# Changing an antibody Fv against a Deinococcus DUF7352 protein

The starting design is an antibody Fv that uses both VH and VL to sit against a DUF7352 domain-containing protein from Deinococcus sp. Leaf326. All structures and binding changes here are computational predictions, not observations.

Target, possibly one domain of the full protein: MTPDPHHIQKYQLLVESSLAIPLSPQAEVIFVSITGPQHTPTIWVRVDRADLTPRVQRAFVLVRNGMPFPSSAQYRGTIAGPFRGPDGNFATRHVVEWPR

Starting design: VH: EVQLQESGPSLVKPSQTLSLTCSVTGDSIELKFWSWIRKFPGNKLEYMGYITPFDYPEYHPSLKSRISITRDTSKNQHYLQLSSVTTEDTATYYCANGALDYWGEGTLVTVSA VL: DIVLTQSPATLSVTPGDSVSLSCRASQSVYANLHWYQQKSHESPRLLIKYANQLESGIPSRFSGSGSGTDFTLSINSVETEDFGMYFCQQSLSDIKTFGGGTKLEIK

Predicted structure:
Amino acid sequence: MTPDPHHIQKYQLLVESSLAIPLSPQAEVIFVSITGPQHTPTIWVRVDRADLTPRVQRAFVLVRNGMPFPSSAQYRGTIAGPFRGPDGNFATRHVVEWPR
Amino acid sequence: EVQLQESGPSLVKPSQTLSLTCSVTGDSIELKFWSWIRKFPGNKLEYMGYITPFDYPEYHPSLKSRISITRDTSKNQHYLQLSSVTTEDTATYYCANGALDYWGEGTLVTVSA
Amino acid sequence: DIVLTQSPATLSVTPGDSVSLSCRASQSVYANLHWYQQKSHESPRLLIKYANQLESGIPSRFSGSGSGTDFTLSINSVETEDFGMYFCQQSLSDIKTFGGGTKLEIK
């Protein structure tokens, strides 16, 4: 019996900080939410334990409603969190993967 | 290691536009957020705003009508412009990354007739 | 705006004393509260991120606690290089705000 080849890893995304993560091109974002007492935006990524493909920089950006982004970027999920936009009102965040 | 350095004039006349450059070395600015902060006489810190990887800035509401934050990824620089300055804009200006864990050395800008 | 109120404004101590600095937020910021040190003629230096996470390279005599609205920076056995200004900062909002600061000075 072989071990399960897949693992789920999580990566925290700071709203205003670094967005690039070294990941396999094959790794798949499967869920987005918030984690921890800081309510940090987080992505869950399914990775294959046996995947030796060289890692690439995959960039994830949090966008608010009405914020434009390139048509080639890929939507990954939406996070309803306690975050506030520039006007001080609650602002939903959407996770978008920047094109490579 | 990552270093940030502010540059620009140290003296600006009222009603003019203050223009500052932040030069970043040791990391690319393309996929990160970049911030401007100022410290007034009396040790009050004010977060002015940031620029996103999508070239969209966000500004402190009190500055929105007269502030511009931009970037040039080919030069690895980001910029602050503050128009219609008054003596109340006299401060030390800092650039920083989005998480505010890397700061420039700061540059004092005096607004004086 | 999320207002951060720091107290005391000034704290006079002798090296070797242990001290606590307070930061109170006008609304819950959860654990999105950070602490900075700024010495004369220097840039702010991050000490504690996310209420209680010690930044790499910061001495272990610094620690942070709290969540929600009430936060504390503690310095165990103050050293002479610790004197200066201390600021808290919240990151729950896209537009960050800072506390008014606490000056730690030699008695």

Numbering runs sequentially along each chain rather than following an antibody scheme.

VH covers a largely hydrophobic patch. VH Phe54 lies against target Val61, Val63, Phe69, Pro70 and Trp98, flanked by VH Leu31 on target Ala59 and Trp98 and VH Tyr56 on target Pro68. VL meets the target loops around Gln38 and Pro82 to Pro86. Salt bridges join VH Glu58 to target Arg64, VL Asp94 to target Arg64 and Arg93, and VL Lys96 to target Glu16.

Each trial is compared with the parent sequence, meaning the best design up to that point.

## Trial 1: serine in place of VH Ala99

The variant with serine in place of VH Ala99 is predicted to bind about as strongly as the parent sequence. This CDR-H3 alanine only grazes target Glu16, and serine does the same. The added hydroxyl apparently finds no useful partner, and the change is not kept.

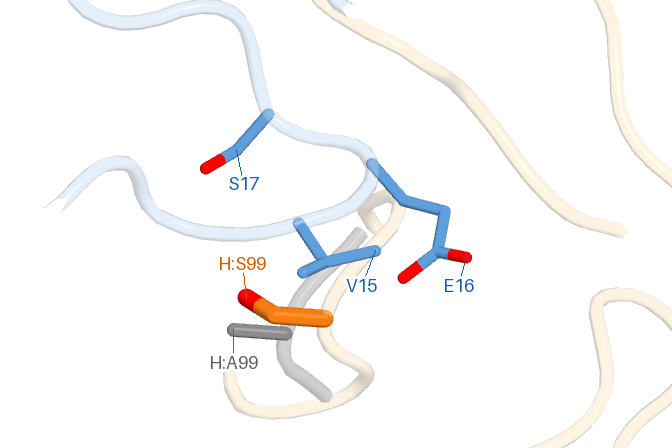
Serine (orange) in place of VH Ala99 (gray), with target Val15, Glu16 and Ser17 in blue. In every panel, a dashed line is a polar contact in that particular model; the text goes by what most predictions agree on, which may be fewer bonds.

## Trial 2: leucine in place of VL Tyr30, arginine in place of VL Lys96

These changes may, by prediction, make the Fv a weaker binder. In the parent, VL Tyr30 rests on target His39 and Pro82, while VL Lys96 pairs with target Glu16. The variant cannot be placed reliably, so its contacts are unknown. Losing the aromatic face or fitting a bulkier cation could be responsible, and both changes are dropped.

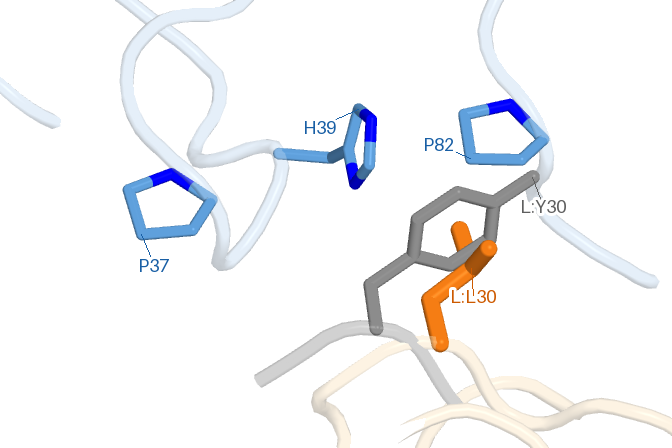
Leucine in place of VL Tyr30, with target Pro37, His39 and Pro82.

## Trial 3: phenylalanine in place of VH Tyr56, leucine in place of VL Tyr50

As a result of this pair, predicted affinity is neither gained nor lost. VH Phe56 keeps target Pro68 and adds Met67, whereas VL Leu50 only brushes target Leu14 and Gln38, where tyrosine sat snugly. VL Asn32 also loses its hydrogen bond to the target Gln38 backbone. Gains and losses may cancel, and the parent sequence stays.

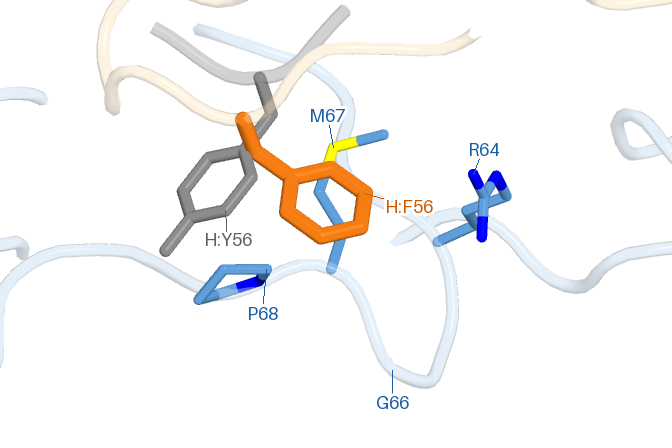
Phenylalanine in place of VH Tyr56, with target Arg64, Met67 and Pro68.

## Trial 4: aspartate in place of VL Tyr50, proline in place of VL Asp94

This pair seems to hurt predicted binding badly. The parent's VL Tyr50 contacts target Leu14 and Gln38, and VL Asp94 supplements its salt bridges with a backbone hydrogen bond to target Arg84. Proline has neither a charge nor a backbone NH, which makes it a plausible culprit. With no trustworthy pose and both changes made together, that remains an inference. Neither is kept.

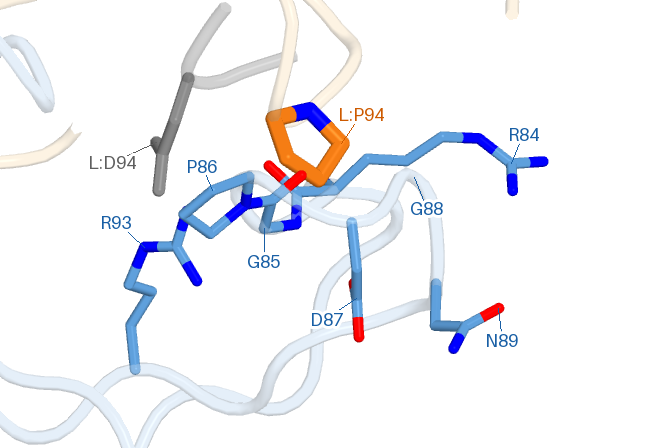
Proline in place of VL Asp94, laid onto the parent's pose, with target Arg84, Gly85, Pro86 and Arg93.

## Trial 5: glycine in place of VH Glu58, threonine in place of VL Ala31

Set against the parent sequence, this variant's computed binding is judged equivalent. Glycine gives up the salt bridge to target Arg64 and most contact with target Pro86. Threonine trades packing on target Gln38 for a hydrogen bond to the target Pro37 backbone, and VH gains contacts with target Val61, Val96 and Trp98. These may offset the missing charge pair, but the changes do not go forward.

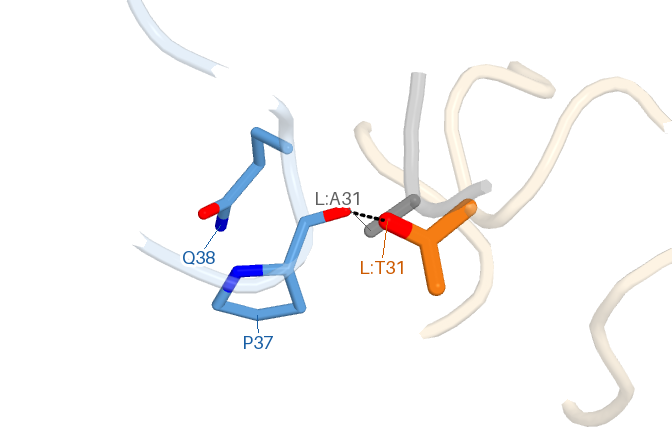
Threonine in place of VL Ala31, with target Pro37 and Gln38.

## Trial 6: serine in place of VL Ala31

When serine goes in place of VL Ala31, predicted binding holds steady. Serine leans on target Gln38 as alanine does, although neighboring VL Asn32 loses its hydrogen bond to that residue's backbone. A small polar side chain seems tolerable in this setting, and alanine stays.

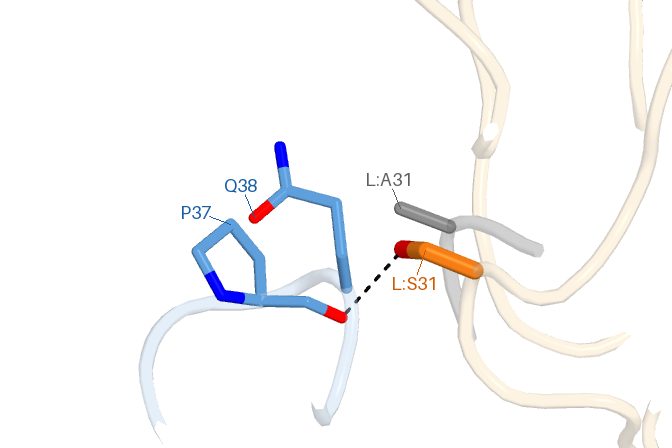
Serine in place of VL Ala31, with target Pro37 and Gln38.

## Trial 7: alanine in place of VL Tyr50, glycine in place of VL Leu92

As modelled, this variant probably binds as strongly as the parent sequence. VL Ala50 still reaches target Gln38 but not Leu14. VL Gly92 loses leucine's contact with target Pro82 and its backbone hydrogen bond to target Arg84. That so much trimming costs so little suggests neither large side chain is essential. The parent is unchanged.

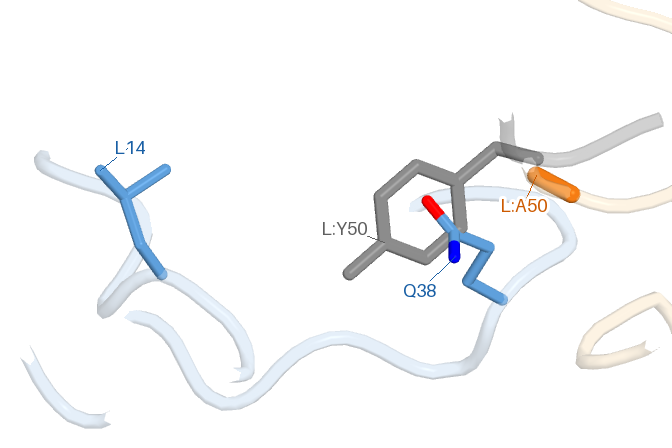
Alanine in place of VL Tyr50, with target Leu14 and Gln38.

## Trial 8: asparagine in place of VL Ser91, glutamate in place of VL Ser93

These changes are expected to render the Fv far less potent at binding. Both CDR-L3 serines make only glancing contact, VL Ser91 with target Glu16 and VL Ser93 with target Arg84 and Gly85. The variant has no dependable pose, so contacts do not explain the drop. Larger side chains might crowd the interface or reshape the loop. Both serines stay.

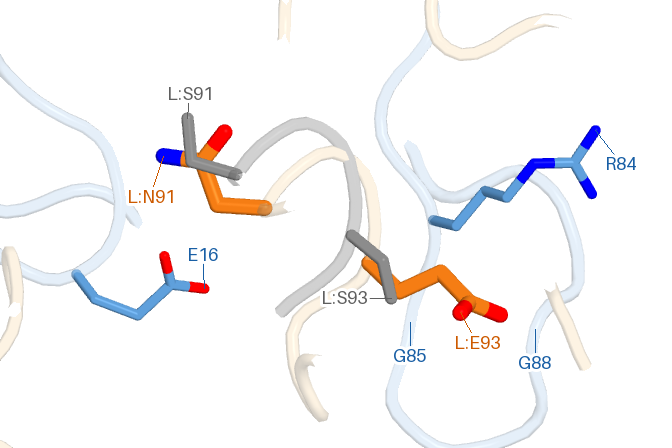
Asparagine in place of VL Ser91 and glutamate in place of VL Ser93, with target Glu16, Arg84 and Gly85.

## Trial 9: tyrosine in place of VH Phe33

With tyrosine in place of VH Phe33, predicted affinity is gained. The CDR-H1 ring switches from target Glu16 to target Leu19. VH Ala99 now rests against target Glu16 and forms a backbone hydrogen bond with it, while VL Lys96 stops packing there.

No hydrogen bond to the target appears for the new hydroxyl, so the benefit probably comes from repositioning: the ring finds a hydrophobic partner and CDR-H3 engages the backbone. This variant becomes the parent sequence.

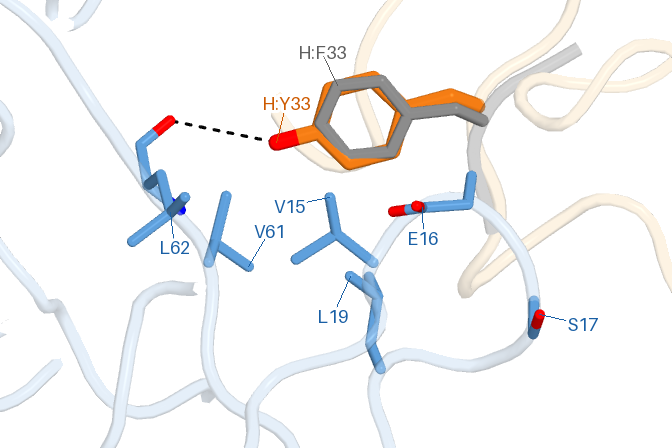
Tyrosine in place of VH Phe33, with target Val15, Glu16 and Leu19.

## Trial 10: leucine in place of VH Tyr33, arginine in place of VH Phe54

This combination seems to hurt modelled binding. Leucine retains target Leu19, but arginine keeps only target Trp98 from the patch that phenylalanine covered. New CDR-H1 contacts along target Ser17 to Leu19 apparently do not compensate. Either change could contribute to the loss, and both are discarded.

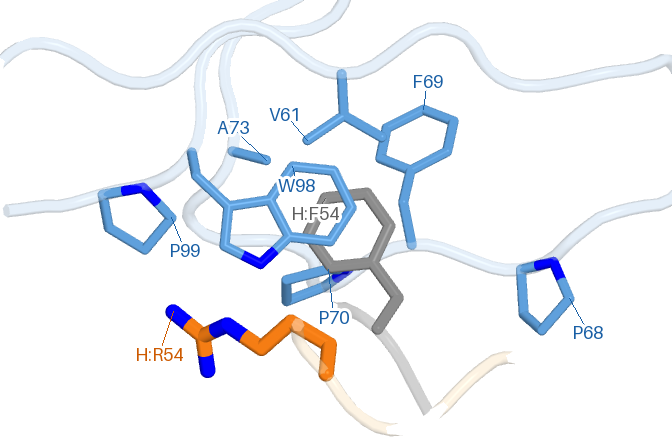
Arginine in place of VH Phe54, with target Val61, Phe69, Pro70 and Trp98.

## Trial 11: arginine in place of VL Gln53

Compared with the parent sequence, the VL Arg53 variant is judged equivalent in predicted binding. Both side chains merely skim target Gln38 from CDR-L2, and the new positive charge finds no acidic partner on the target. Glutamine stays.

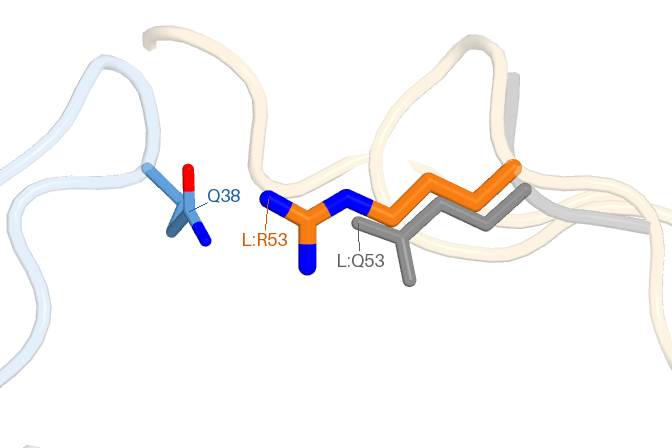
Arginine in place of VL Gln53, with target Gln38.

## Trial 12: glutamate in place of VL Asn32, phenylalanine in place of VL Tyr50

When these changes enter the parent sequence, predicted binding declines sharply. Both original residues lie against target Gln38, and VL Asn32 hydrogen bonds to its backbone. No convincing placement emerges for the variant. That bond disappeared without penalty in trials 3 and 6, so glutamate's added length and charge are likelier suspects than the bond alone, though phenylalanine is not cleared. Neither is kept.

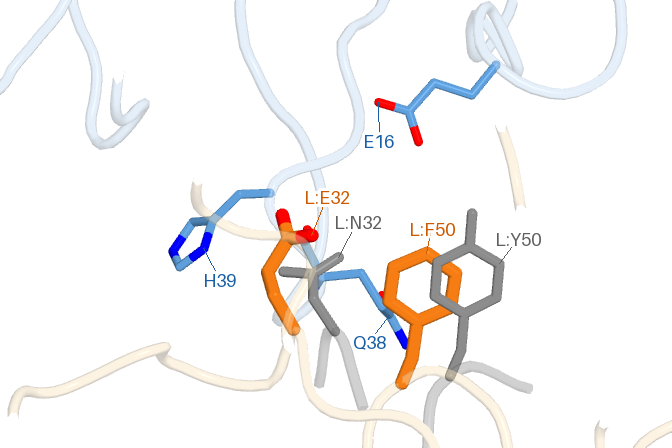
Glutamate in place of VL Asn32 and phenylalanine in place of VL Tyr50, with target Glu16, Gln38 and His39.

## Trial 13: glutamine in place of VH Phe54, histidine in place of VL Tyr50

By prediction, this variant probably binds less strongly. Histidine preserves the contact with target Gln38, while glutamine holds target Trp98 but lets go of Val61, Val63, Phe69 and Pro70. Reduced hydrophobic coverage with nothing gained in return may explain it, although the changes are not separated. The parent sequence stands.

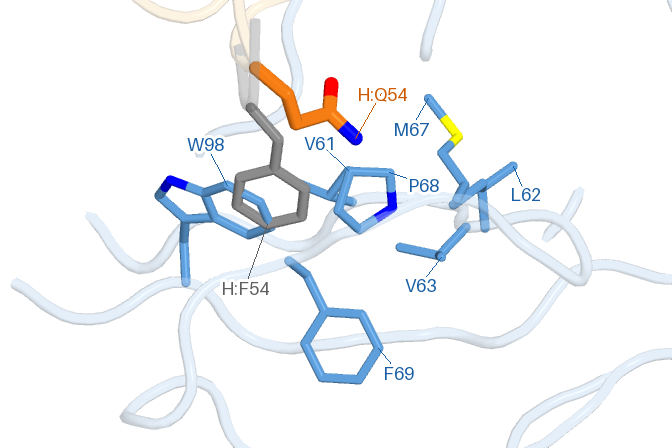
Glutamine in place of VH Phe54, with target Val61, Val63, Phe69 and Trp98.

## Trial 14: leucine in place of VH Pro53, glycine in place of VH Ala99

As computed, this pair may render the Fv a more potent binder. Leucine touches target Leu19 and Trp98 just as proline does. Glycine loses alanine's packing and backbone hydrogen bond with target Glu16.

The gains appear in CDR-H1. VH Leu31 leaves target Trp98 and forms a backbone hydrogen bond with target Leu19, VH Lys32 meets target Ser18, and VH Tyr33 adds target Val15. Removing a proline and adding a glycine both relax backbone constraints, which may let the loops settle differently. Neither earns the credit alone, and both enter the parent sequence.

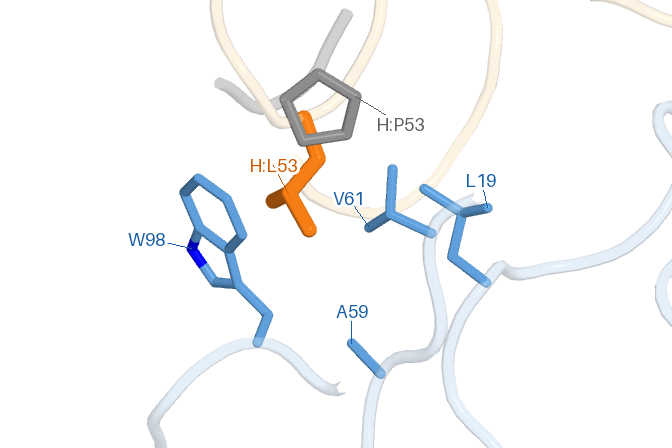
Leucine in place of VH Pro53, with target Leu19, Ala59, Val61 and Trp98.

## Trial 15: valine in place of VH Leu31, threonine in place of VL Asp94

As a result of these changes, a great deal of predicted affinity is lost. Valine keeps the backbone bond to target Leu19 and adds target Ala20. Threonine loses aspartate's salt bridge to target Arg93, its backbone bond to target Arg84 and its packing on target Gly85 and Pro86.

Contacts with target Val15, Glu16 and Val61 also slip elsewhere. Together with trial 4, this points toward VL Asp94 as an anchor, though neither trial isolates it. Both changes are dropped.

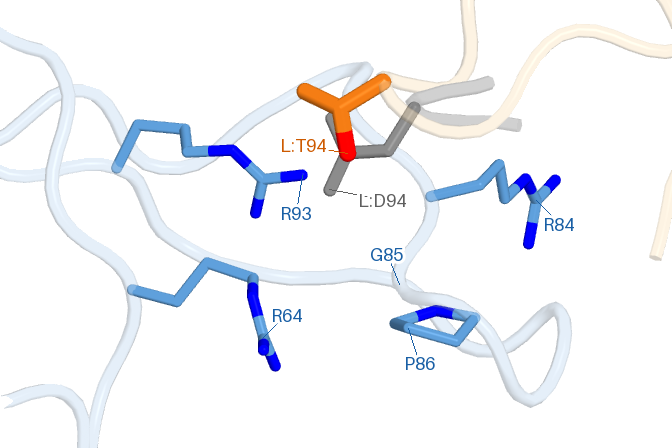
Threonine in place of VL Asp94, with target Arg64, Arg84, Pro86 and Arg93.

## Trial 16: aspartate in place of VH Phe54, serine in place of VL Ala31

This pair seems to weaken computed binding. Aspartate retains target Trp98 but loses Val61, Phe69 and Pro70, and serine retains target Gln38 but loses Pro37. Packing thins on both chains without new polar bonds, which may account for the result. The parent sequence stays.

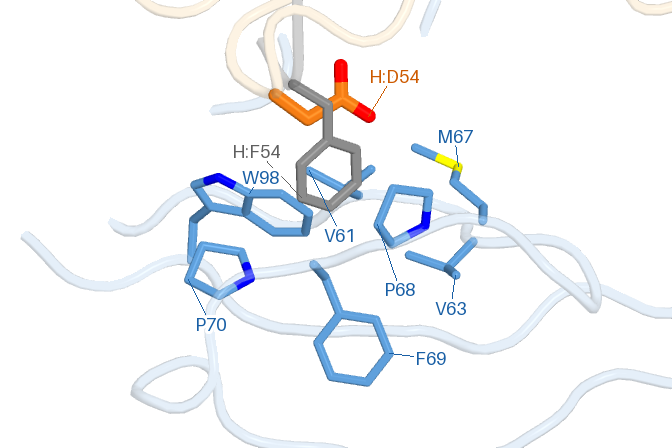
Aspartate in place of VH Phe54, with target Val61, Phe69, Pro70 and Trp98.

## Trial 17: aspartate in place of VH Phe54, glutamine in place of VL Ser28

Weighed against the parent sequence, this variant's predicted binding is judged better. Aspartate again loses target Phe69 and Pro70, but here keeps Val61 as well as Trp98. Neither serine nor glutamine at VL position 28 touches the target consistently. Elsewhere, VH Tyr56 gains a backbone hydrogen bond to target Arg64, VH Glu58 packs against that arginine, and VL Ser93 bonds to the target Gly85 backbone.

These additions may outweigh the lost ring. Still, the same aspartate appears in trial 16, and direct contacts do not explain why its companion change matters so much. Both changes are kept.

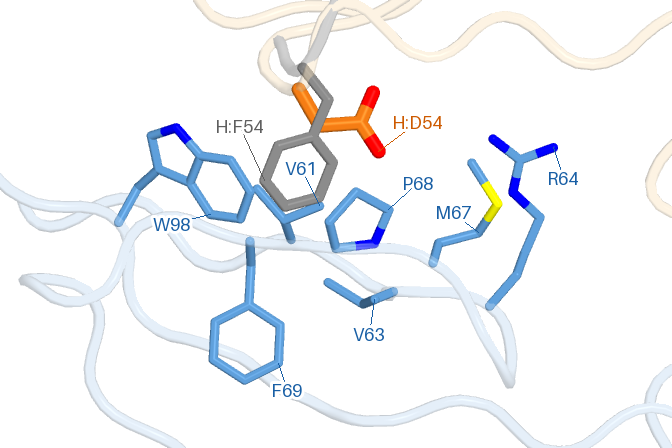
Aspartate in place of VH Phe54, with target Val61, Arg64, Phe69 and Trp98.

## The resulting design

The trial 17 variant is the best overall, with a confidently modelled interface and far better predicted binding than the start. It carries tyrosine in place of VH Phe33, leucine in place of VH Pro53, aspartate in place of VH Phe54, glycine in place of VH Ala99 and glutamine in place of VL Ser28.

Final sequence: VH: EVQLQESGPSLVKPSQTLSLTCSVTGDSIELKYWSWIRKFPGNKLEYMGYITLDDYPEYHPSLKSRISITRDTSKNQHYLQLSSVTTEDTATYYCANGGLDYWGEGTLVTVSA VL: DIVLTQSPATLSVTPGDSVSLSCRASQQVYANLHWYQQKSHESPRLLIKYANQLESGIPSRFSGSGSGTDFTLSINSVETEDFGMYFCQQSLSDIKTFGGGTKLEIK

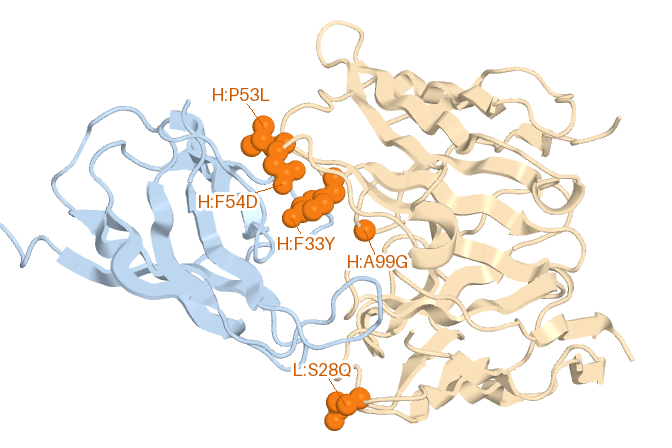
The final complex, with the target pale blue, the binder pale orange and side chains that differ from the start as orange spheres.

## What this target wants from a binder

On VH, the predictions favor hydrophobic packing around target Val15, Leu19, Val61 and Trp98, supplied by VH Tyr33 and Leu53 and supported by backbone bonding from VH Leu31. The tyrosine is the only improvement shown by a lone change. VH position 54 depends on context: phenylalanine covers more of the patch, and polar replacements fare worse except for aspartate paired with VL Gln28.

Opposite target Arg64 and Arg93, the predictions favor acidic side chains. VL Asp94 looks the most important to preserve, while VH Glu58 appears more replaceable. Near target Gln38, they favor a small residue at VL position 31 and neutral VL Asn32, with VL position 50 tolerating smaller nonpolar side chains.

The changes to avoid are those found in the largest predicted losses: removing VL Asp94, enlarging VL Ser91 and Ser93 together, and putting glutamate at VL position 32. Each warning comes from paired changes, so it applies most firmly to the combination tried.